# Antibody Fv variants against a DM2 domain-containing protein

A lysine stands out at this site, a long, positively charged side chain in a loop crowded with asparagine and glutamine. Beside the loop, helices present a tryptophan, a phenylalanine and several aliphatic residues. The target is a DM2 domain-containing protein from Petrosaviidae, and the binder is an antibody Fv. All structures and binding outcomes here are computational predictions and have not been measured experimentally.

Target sequence: MAECPKKVASLIDLANLPTTLREFVGQSQISRLGCFIRVWSYIKDHNLQDQNNKNLVNCDDKLKSILLGKPQVDLAELPMLIKLHFPTEPKR

Starting design: VH: EVQLVQSGAEVKKPGSSVKVSCKASGYSSFYYYVHWVRQAPGQGLEWIGEIFPMVGDTKYNQKFKDRATLTVDKSTSTAYMELSSLRSEDTAVYYCARIGSLLNSNAFGVWGQGTLVTVSS VL: DIQMTQSPSSVSASVGDRVTITCKASQSISDALAWYQQKPGKSPKLLIYRASTLASGVPSRFSDSGSGTDFTLTISSLQPEDFATYFCQQIYSDIRTFGGGTKVEIK

Computed backbone of the complex, before any changes:
């Protein structure tokens, strides 16, 4: 479940992606998107969306461990929080 | 801030399909559920379904689940509602709507302008 | 599905009148109710959510009371711009349902 950083780092490498996909989405966005989808699946499977606002996630202990300890996060901030687990890329 | 702009009015024959678009401003709209609601002339509001654009997850009103298809094009920030096997009773204004991030609520704070779909024999 | 029963279907009223509209849910929805205003040819506009919280820019003459199954929208002193159709919506379930609407007309 909350092992996205290890899995994403080992499974998604833009050097191995088809050229068309790389041109379409950009290198770091695919890796963050893949991890976002896994975090989303975890959120759904554990019914962690707030009953009063489904854009909000009430983090359990596992999610807190990968989201800076935050007890609640907005779905819109998840992509940035997930980005923090990815290596910084050198600029060309 | 956020605007939802829908495609123009359509006239369709019974048995055909219609695909209505809803374009959202800004990339962050990808992270909010998009809902579809219709209103027949002189009638109330009827919820069709929802889609979470980032992953494509959908949920439908049982009444429409075998005729309605909700999709998204991430590259254009556009949501679509397709309704097939059209009947005259499908004549309605079709709205897209969104949960507003600032409402702290599941209510629809942002609505598209509506798309009139007329089904005539 | 949670059915929403709204009454009356129409109200004939004068400027300055107090108007009340009721909405009943077929099961408890706690405070998960929203109210919308719709003028002819326009999209619905959110007035109240969570059964008591006014949306931004909505005048204080609009209020809601109730919880559970029974809710009431009140317009304390009707203004000319308030002649419209009003809908309630339960926001408790992912499967959203609306009341049948109440048309507020000039007397």
């Amino acid at each position: 479940m909350a092992e996205c950083p290890k899995k994403v780092a080992s499974l998604i490498d833009l050097a191995n992606l088809p050229t068309t996909l790389r041109e379409f989405v950009g290198q770091s966005q695919i890796s963050r998107l893949g991890c976002f989808i896994r975090v989303w699946s975890y959120i759904k499977d554990h019914n962690l969306q707030d009953q009063n606002n489904k854009n909000l996630v009430n983090c359990d202990d596992k999610l807190k461990s990968i989201l800076l300890g935050k007890p609640q996060v907005d779905l819109a901030e998840l992509p940035m929080l997930i980005k923090l687990h990815f290596p910084t890329e050198p600029k060309r | 801030e956020v605007q939802l702009v829908q495609s123009g009015a359509e006239v369709k024959k019974p048995g055909s399909s219609v695909k209505v678009s809803c374009k959202a401003s800004g990339y962050s709209s990808f992270y909010y559920y998009v809902h579809w609601v219709r209103q027949a002339p002189g009638q109330g509001l009827e919820w069709i379904g929802e889609i979470f654009p980032m992953v494509g997850d959908t949920k439908y009103n049982q009444k429409f689940k075998d005729r309605a298809t909700l999709t998204v094009d991430k590259s254009t920030s556009t949501a679509y509602m397709e309704l097939s096997s059209l009947r005259s009773e499908d004549t309605a204004v079709y709205y897209c709507a969104r949960i507003g991030s600032l409402l702290n609520s599941n209510a629809f704070g942002v609505w598209g302008q509506g798309t009139l779909v007329t089904v005539s024999s | 599905d949670i059915q929403m029963t709204q009454s009356p279907s129409s109200v004939s009223a004068s400027v300055g009148d107090r108007v009340t509209i009721t909405c009943k849910a077929s099961q408890s929805i706690s405070d998960a109710l929203a109210w919308y205003q719709q003028k002819p040819g326009k999209s619905p506009k959110l007035l109240i959510y969570r059964a008591s919280t006014l949306a931004s820019g909505v005048p204080s003459r609009f209020s809601d009371s109730g919880s559970g199954t029974d809710f009431t929208l009140t317009i304390s002193s009707l203004q000319p711009e308030d002649f419209a159709t009003y809908f309630c919506q339960q926001i408790y379930s992912d499967i959203r349902t609306f009341g049948g609407g109440t048309k507020v007309e000039i007397k």

Binder residues are marked VH or VL and numbered sequentially along each chain, not by an antibody scheme. At the start, VH Glu50 and VL Asp94 form salt bridges with the loop lysine, target Lys54. CDR-H2 covers target Phe36 and Trp40, CDR-H1 reaches target Ala76 and Pro79, and CDR-H3 follows the target loop.

## Round 1: VH V55T and VH I99Q

Together, VH V55T and VH I99Q are expected to reduce affinity. VH Val55 in CDR-H2 rests against target Phe36 and Trp40, while VH Ile99 in CDR-H3 only grazes target Asn53, Lys54 and Asn55. The variant cannot be placed reliably, so its contacts are unknown. Threonine keeps valine's branched shape but would bring a hydroxyl to an aromatic surface, a plausible cost that cannot be separated from the glutamine's effect.

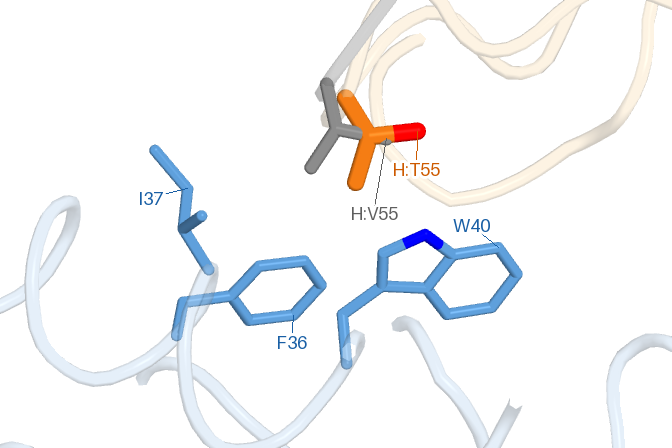
VH V55T is overlaid on the earlier pose near target Phe36, Ile37 and Trp40, with the old side chain gray, the new one orange and target residues blue. Here and below, any dashes link polar atoms that lie close in one sampled model; the text follows the consensus of the predictions, so the two can differ.

## Round 2: VH Y31M and VH D57F

With VH Y31M and VH D57F, predicted affinity falls. VH Tyr31 in CDR-H1 lies against target Ala76 and Pro79. VH Asp57 in CDR-H2 hydrogen-bonds to target Trp40 and forms a salt bridge with target Lys44. No dependable binding mode emerges for the variant. Phenylalanine cannot supply those polar interactions, and methionine lacks tyrosine's flat face, so either substitution could be responsible.

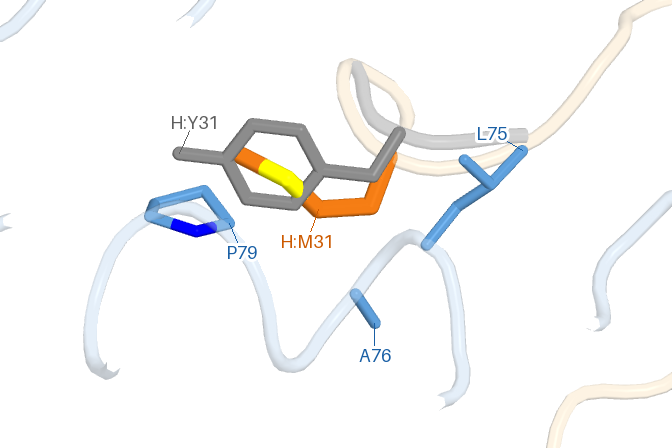
VH Y31M is shown with target Leu75, Ala76 and Pro79.

## Round 3: VH Y32E

The predicted effect of VH Y32E is negative. The CDR-H1 tyrosine sits against target Asn55 and Ala76, whereas the glutamate variant's position is uncertain. Losing the ring probably costs packing, and the new carboxylate may be repelled by nearby target Asp74.

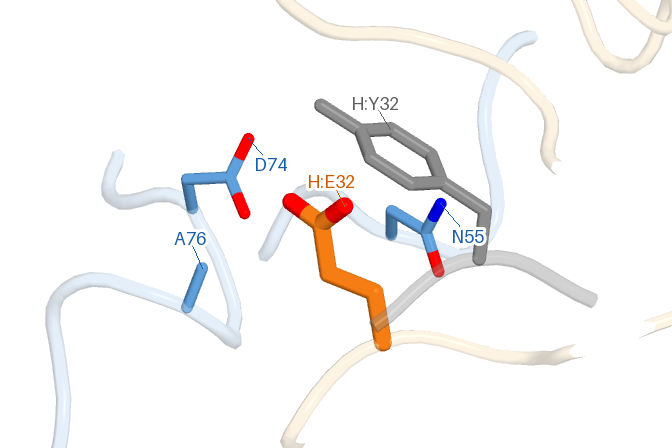
VH Y32E appears beside target Asn55, Asp74 and Ala76.

## Round 4: VH F52E and VL D94K

Combining VH F52E with VL D94K is predicted to diminish binding. VH Phe52 in CDR-H2 nestles among target Phe36, Trp40 and Leu75, and VL Asp94 in CDR-L3 pairs with target Lys54. The new complex is too uncertain to read, but both changes look chemically unfavorable. One would put a charge into a hydrophobic patch, and the other would set lysine against lysine.

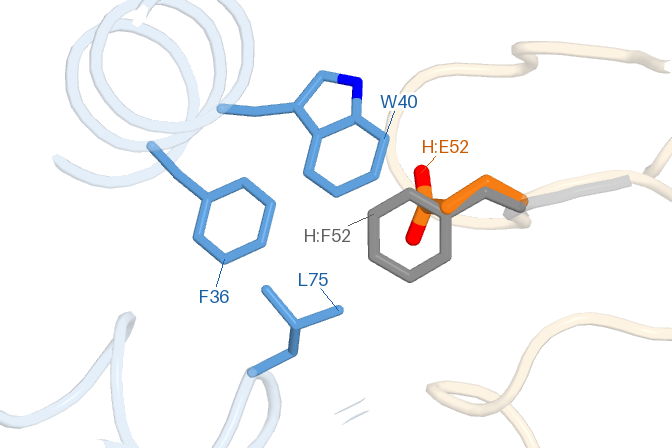
VH F52E is superimposed on the earlier pose with target Phe36, Trp40 and Leu75.

## Round 5: VH N106D

On its own, VH N106D is expected to reduce affinity. VH Asn106 in CDR-H3 hydrogen-bonds to the backbone of target Gln51 and Lys54, makes a backbone-to-backbone hydrogen bond with target Asn52, and leans on target Asn53. The aspartate variant has no reliable placement. Aspartate is almost the same shape, but its side chain cannot donate hydrogen bonds to backbone carbonyls, which suggests that the amide itself matters here.

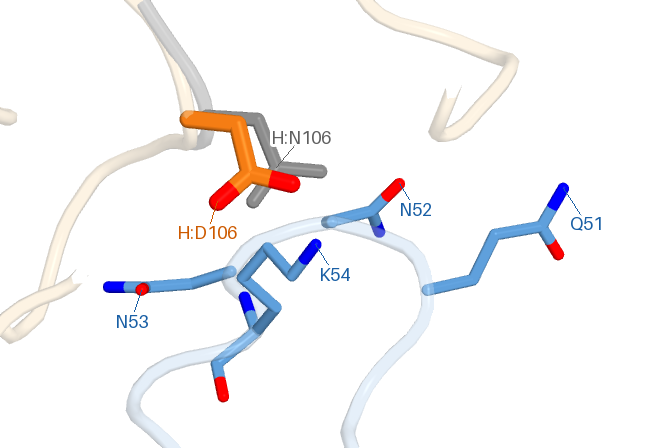
VH N106D is laid onto the earlier pose beside target Gln51, Asn52, Asn53 and Lys54.

## Round 6: VH Y33E

Predicted affinity falls with VH Y33E. This CDR-H1 tyrosine spans helix and loop, touching target Trp40 and Lys54 while hydrogen-bonding to target Gln49. Glutamate might in principle pair with the lysine, but the modeling supports no definite arrangement. The ring's breadth and the hydroxyl's reach probably count for more than an added charge.

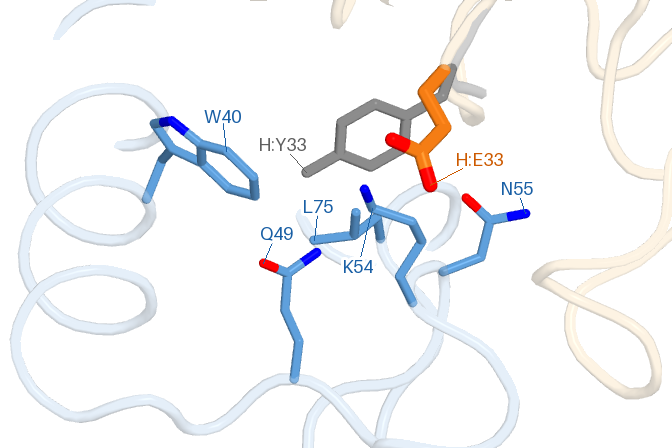
VH Y33E is overlaid on the earlier pose among target Trp40, Gln49, Lys54, Asn55 and Leu75.

## Round 7: VH Y32V and VH N106D

For VH Y32V with VH N106D, the predicted effect is negative. The pair removes the ring that meets target Asn55 and Ala76 along with the amide that binds the target loop's backbone, and the resulting contacts are unresolved. Because VH N106D is already unfavorable alone, this round says little about valine.

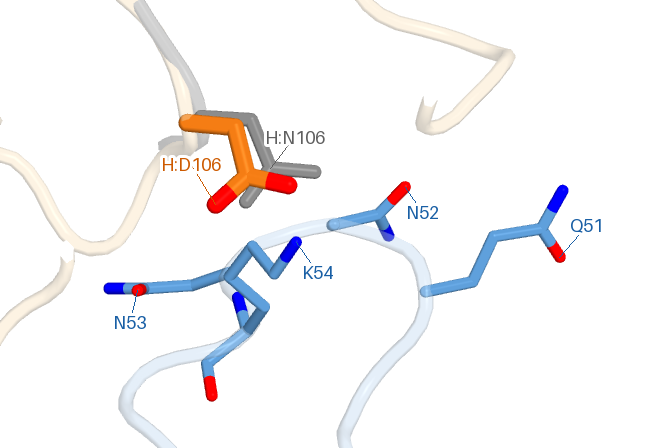
VH N106D from this pair is placed on the earlier pose with target Gln51, Asn52, Asn53 and Lys54.

## Round 8: VH Y31T and VL R50S

VH Y31T and VL R50S are jointly predicted to diminish binding. VH Tyr31 covers target Ala76 and Pro79, while VL Arg50 in CDR-L2 lies along target Asn52 and hydrogen-bonds to it. The shorter replacements may fail to reach these partners, although there is no trustworthy structure of the variant to confirm it.

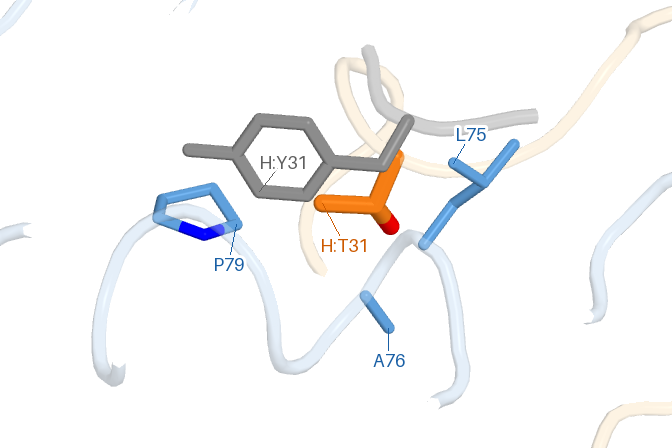
VH Y31T is drawn near target Leu75, Ala76 and Pro79.

## Round 9: VH E50Q and VH S105L

When VH E50Q accompanies VH S105L, predicted affinity falls. VH Glu50 in CDR-H2 forms a salt bridge with target Lys54, and VH Ser105 in CDR-H3 lightly brushes target Asn52 and Asn53. How the variant sits is unclear. Glutamine gives up the charge pairing, and leucine may be too bulky or too nonpolar beside the loop.

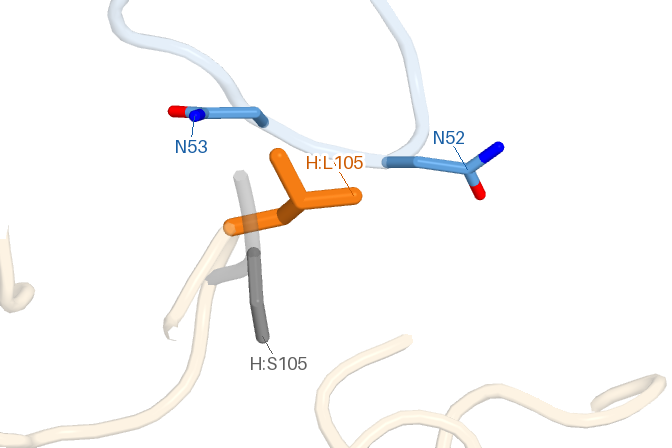
VH S105L is superimposed on the earlier pose next to target Asn52 and Asn53.

## Round 10: VH D57Q and VH N106D

Pairing VH D57Q with VH N106D is expected to reduce affinity. Glutamine cannot keep the salt bridge from VH Asp57 to target Lys44, and the amide facing the target loop is lost again. The variant yields no credible contact pattern. VH N106D could explain the result by itself, so the value of the salt bridge remains open.

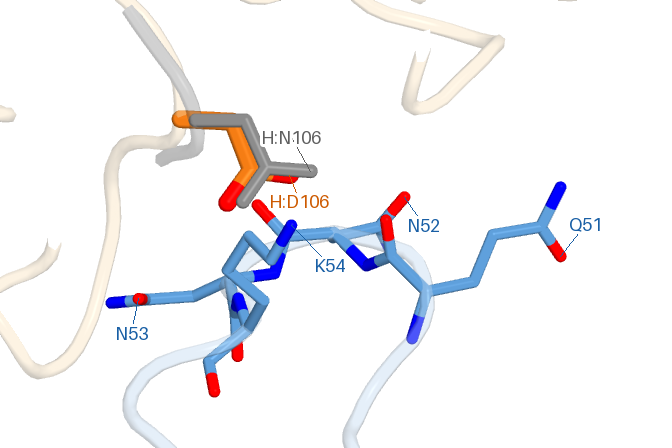
Target Gln51, Asn52, Asn53 and Lys54 are shown with VH N106D laid onto the earlier pose.

## Round 11: VH F52W and VL R50H

VH F52W with VL R50H leaves predicted affinity about the same. VH Trp52 meets target Phe36, Trp40 and Leu75 as phenylalanine does, and VL His50 stays against target Asn52 without arginine's hydrogen bond. VH Tyr33 also trades its packing on target Trp40 for target Leu75. The hydrophobic patch seems to accept a larger aromatic ring, though opposing effects could be cancelling. Neither substitution is kept, and the start remains the best design so far.

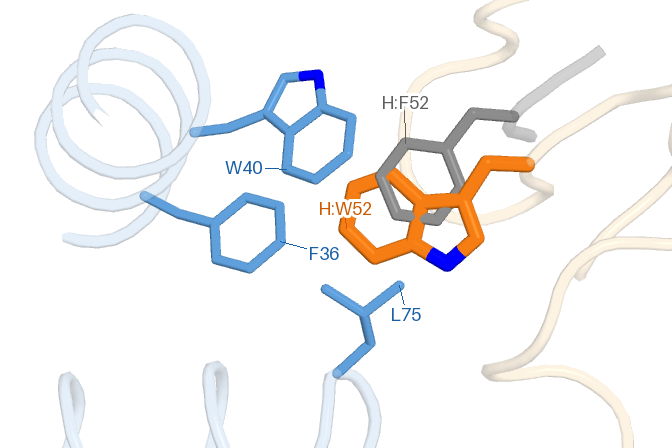
VH F52W is shown with target Phe36, Trp40 and Leu75.

## Round 12: VH S105N

The single substitution VH S105N is predicted to diminish binding. Serine makes only glancing contact with target Asn52 and Asn53, and the variant cannot be positioned with confidence, so contacts do not explain the result. Both asparagine and the leucine of round 9 are larger than serine, which hints at limited room or an effect on the shape of CDR-H3.

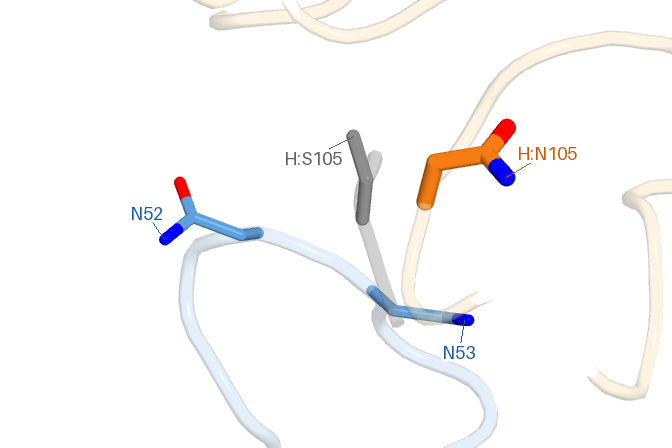
VH S105N appears alongside target Asn52 and Asn53.

## Round 13: VH Y32R

The substitution VH Y32R is expected to enhance affinity. Arginine retains the contact with target Asn55, gives up target Ala76 and forms a salt bridge with target Asp74. Nearby, VH Tyr31 gains packing against target Phe36, while VH Tyr33 loses its packing against target Trp40. Charge complementarity is the likely explanation, and it fits the opposite result for glutamate in round 3. This variant becomes the best design so far.

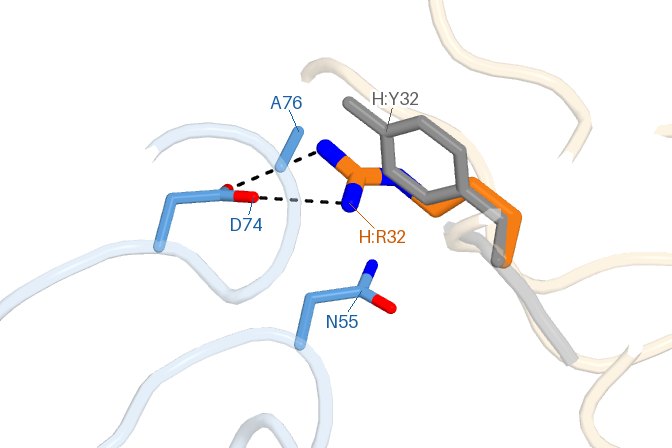
VH Y32R is drawn with target Asn55, Asp74 and Ala76.

## Round 14: VH R32H and VL R50Y

With VH R32H and VL R50Y, predicted affinity falls sharply below that of the best design so far. VH Arg32 engages target Asn55 and Asp74, and VL Arg50 touches target Asn52. What their replacements contact is uncertain. Histidine is shorter than arginine and mostly neutral, so it probably forfeits the salt bridge, though the tyrosine may add to the loss.

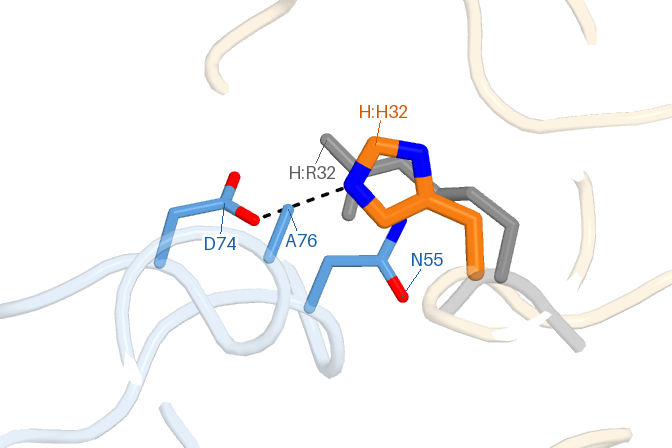
VH R32H is shown near target Asn55, Asp74 and Ala76.

## Round 15: VH R32H and VH N106S

The predicted effect of VH R32H with VH N106S is strongly negative. No convincing complex emerges. The pairing with target Asp74 is again at risk, and serine may be too short to reproduce asparagine's hydrogen bonds to the backbone of target Gln51 and Lys54. Histidine is common to both large losses but is never tested alone. VH Arg32 and VH Asn106 stay.

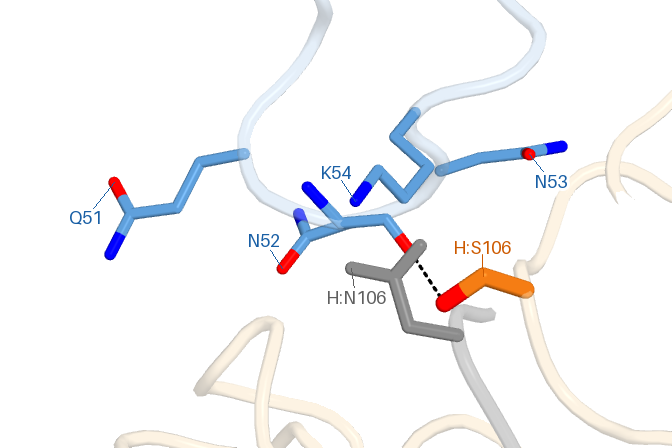
VH N106S appears with target Gln51, Asn52, Asn53 and Lys54.

## Round 16: VH S28W and VL Y92K

Introducing VH S28W and VL Y92K is predicted to boost binding. VH Ser28 in CDR-H1 only skims target Ala76, and the tryptophan makes no consistent target contact in this model. Neither does VL position 92 in CDR-L3, before or after.

The contact changes appear in CDR-H3. VH Ile99 moves its packing from target Lys54 to target Asn55. VH Leu102 replaces VH Leu103 in a backbone hydrogen bond to target Asn53 and also meets target Leu56. An indirect effect on loop arrangement is possible, but direct contacts do not explain the gain. Both substitutions are carried forward.

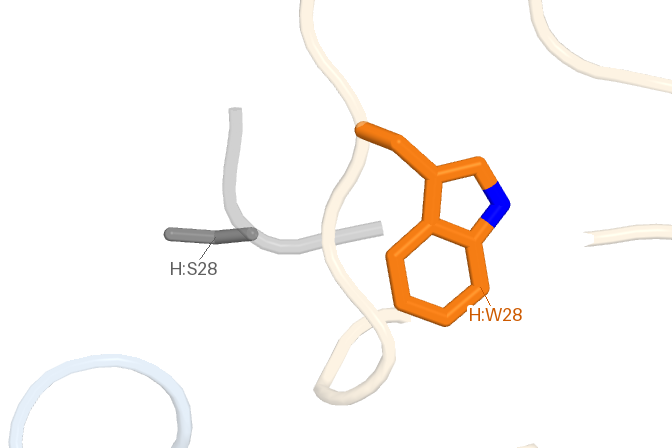
VH S28W is shown with the old binder laid onto the new pose and no target residue close enough to draw.

## Round 17: VH F30L and VH G100S

With VH F30L and VH G100S in place, predicted affinity rises. Neither original residue has a stable target contact. Afterward, VH Leu30 in CDR-H1 just reaches target Val8, and VH Ser100 in CDR-H3 grazes target Asn55.

The pose also shifts. VH Tyr33 regains packing against target Trp40 and adds a hydrogen bond to target Lys44, while VH Ile99 returns from target Asn55 to target Lys54. The hydrogen bonds from VH Asp57 to target Trp40 and from VH Leu102 to target Asn53 disappear. The benefit may come from this repositioning more than from the faint new contacts, and neither substitution can be credited alone. Both are kept.

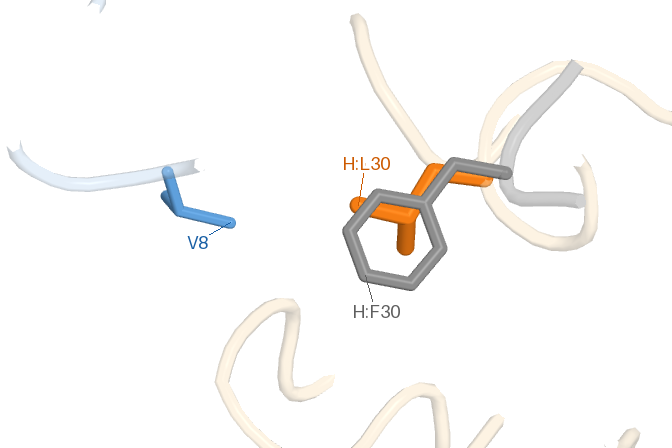
VH F30L is drawn beside target Val8.

## The final design

The overall best design carries VH S28W, F30L, Y32R and G100S together with VL Y92K. Its predicted binding is far better than that of the start, and its interface is modeled with moderate confidence.

Final design: VH: EVQLVQSGAEVKKPGSSVKVSCKASGYWSLYRYVHWVRQAPGQGLEWIGEIFPMVGDTKYNQKFKDRATLTVDKSTSTAYMELSSLRSEDTAVYYCARISSLLNSNAFGVWGQGTLVTVSS VL: DIQMTQSPSSVSASVGDRVTITCKASQSISDALAWYQQKPGKSPKLLIYRASTLASGVPSRFSDSGSGTDFTLTISSLQPEDFATYFCQQIKSDIRTFGGGTKVEIK

In this model, VH Tyr27 rests on target Lys7, VH Trp28 now meets target Ala76, and VH Met54 lies against target Leu11, Leu33 and Phe36. Backbone hydrogen bonds link VH Leu103 to target Asn53 and VH Ser105 to target Asn52.

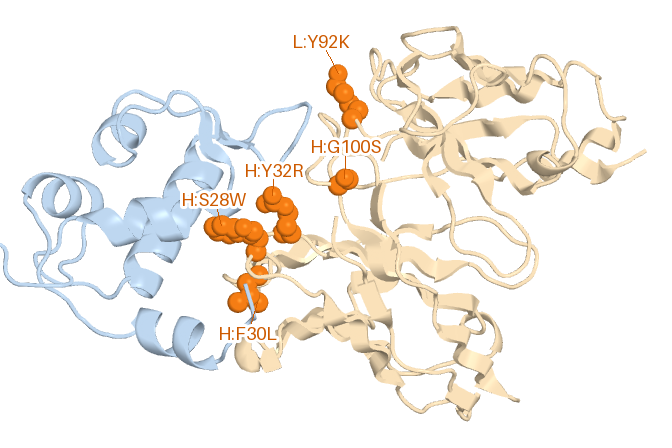
The whole final complex is shown with the target pale blue, the binder pale orange and the side chains that differ from the start as orange spheres.

## What this target wants from a binder

On the helices, the predictions favor hydrophobic cover. An aromatic residue at VH 52 suits target Phe36, Trp40 and Leu75, supported by nonpolar side chains at VH 54 and 55 and a tyrosine at VH 31. Tyrosine at VH 33 joins this patch to the target loop. For target Asp74, the preferred partner is a long, positive side chain at VH 32, where arginine gives the only predicted gain traced to a single substitution.

Along the loop, the models favor an asparagine amide at VH 106, a small serine at VH 105, and acidic residues at VH 50 and VL 94 around target Lys54, although those acids are tested only in paired substitutions. Changes with little direct contact may also help, but their evidence likewise comes in pairs.

The predictions argue most clearly against acidic residues at VH 32, 33 and 106 and against asparagine at VH 105. More tentatively, they disfavor histidine at VH 32, polar or charged groups against the aromatic patch, and removing or reversing the negative charges that meet target Lys54.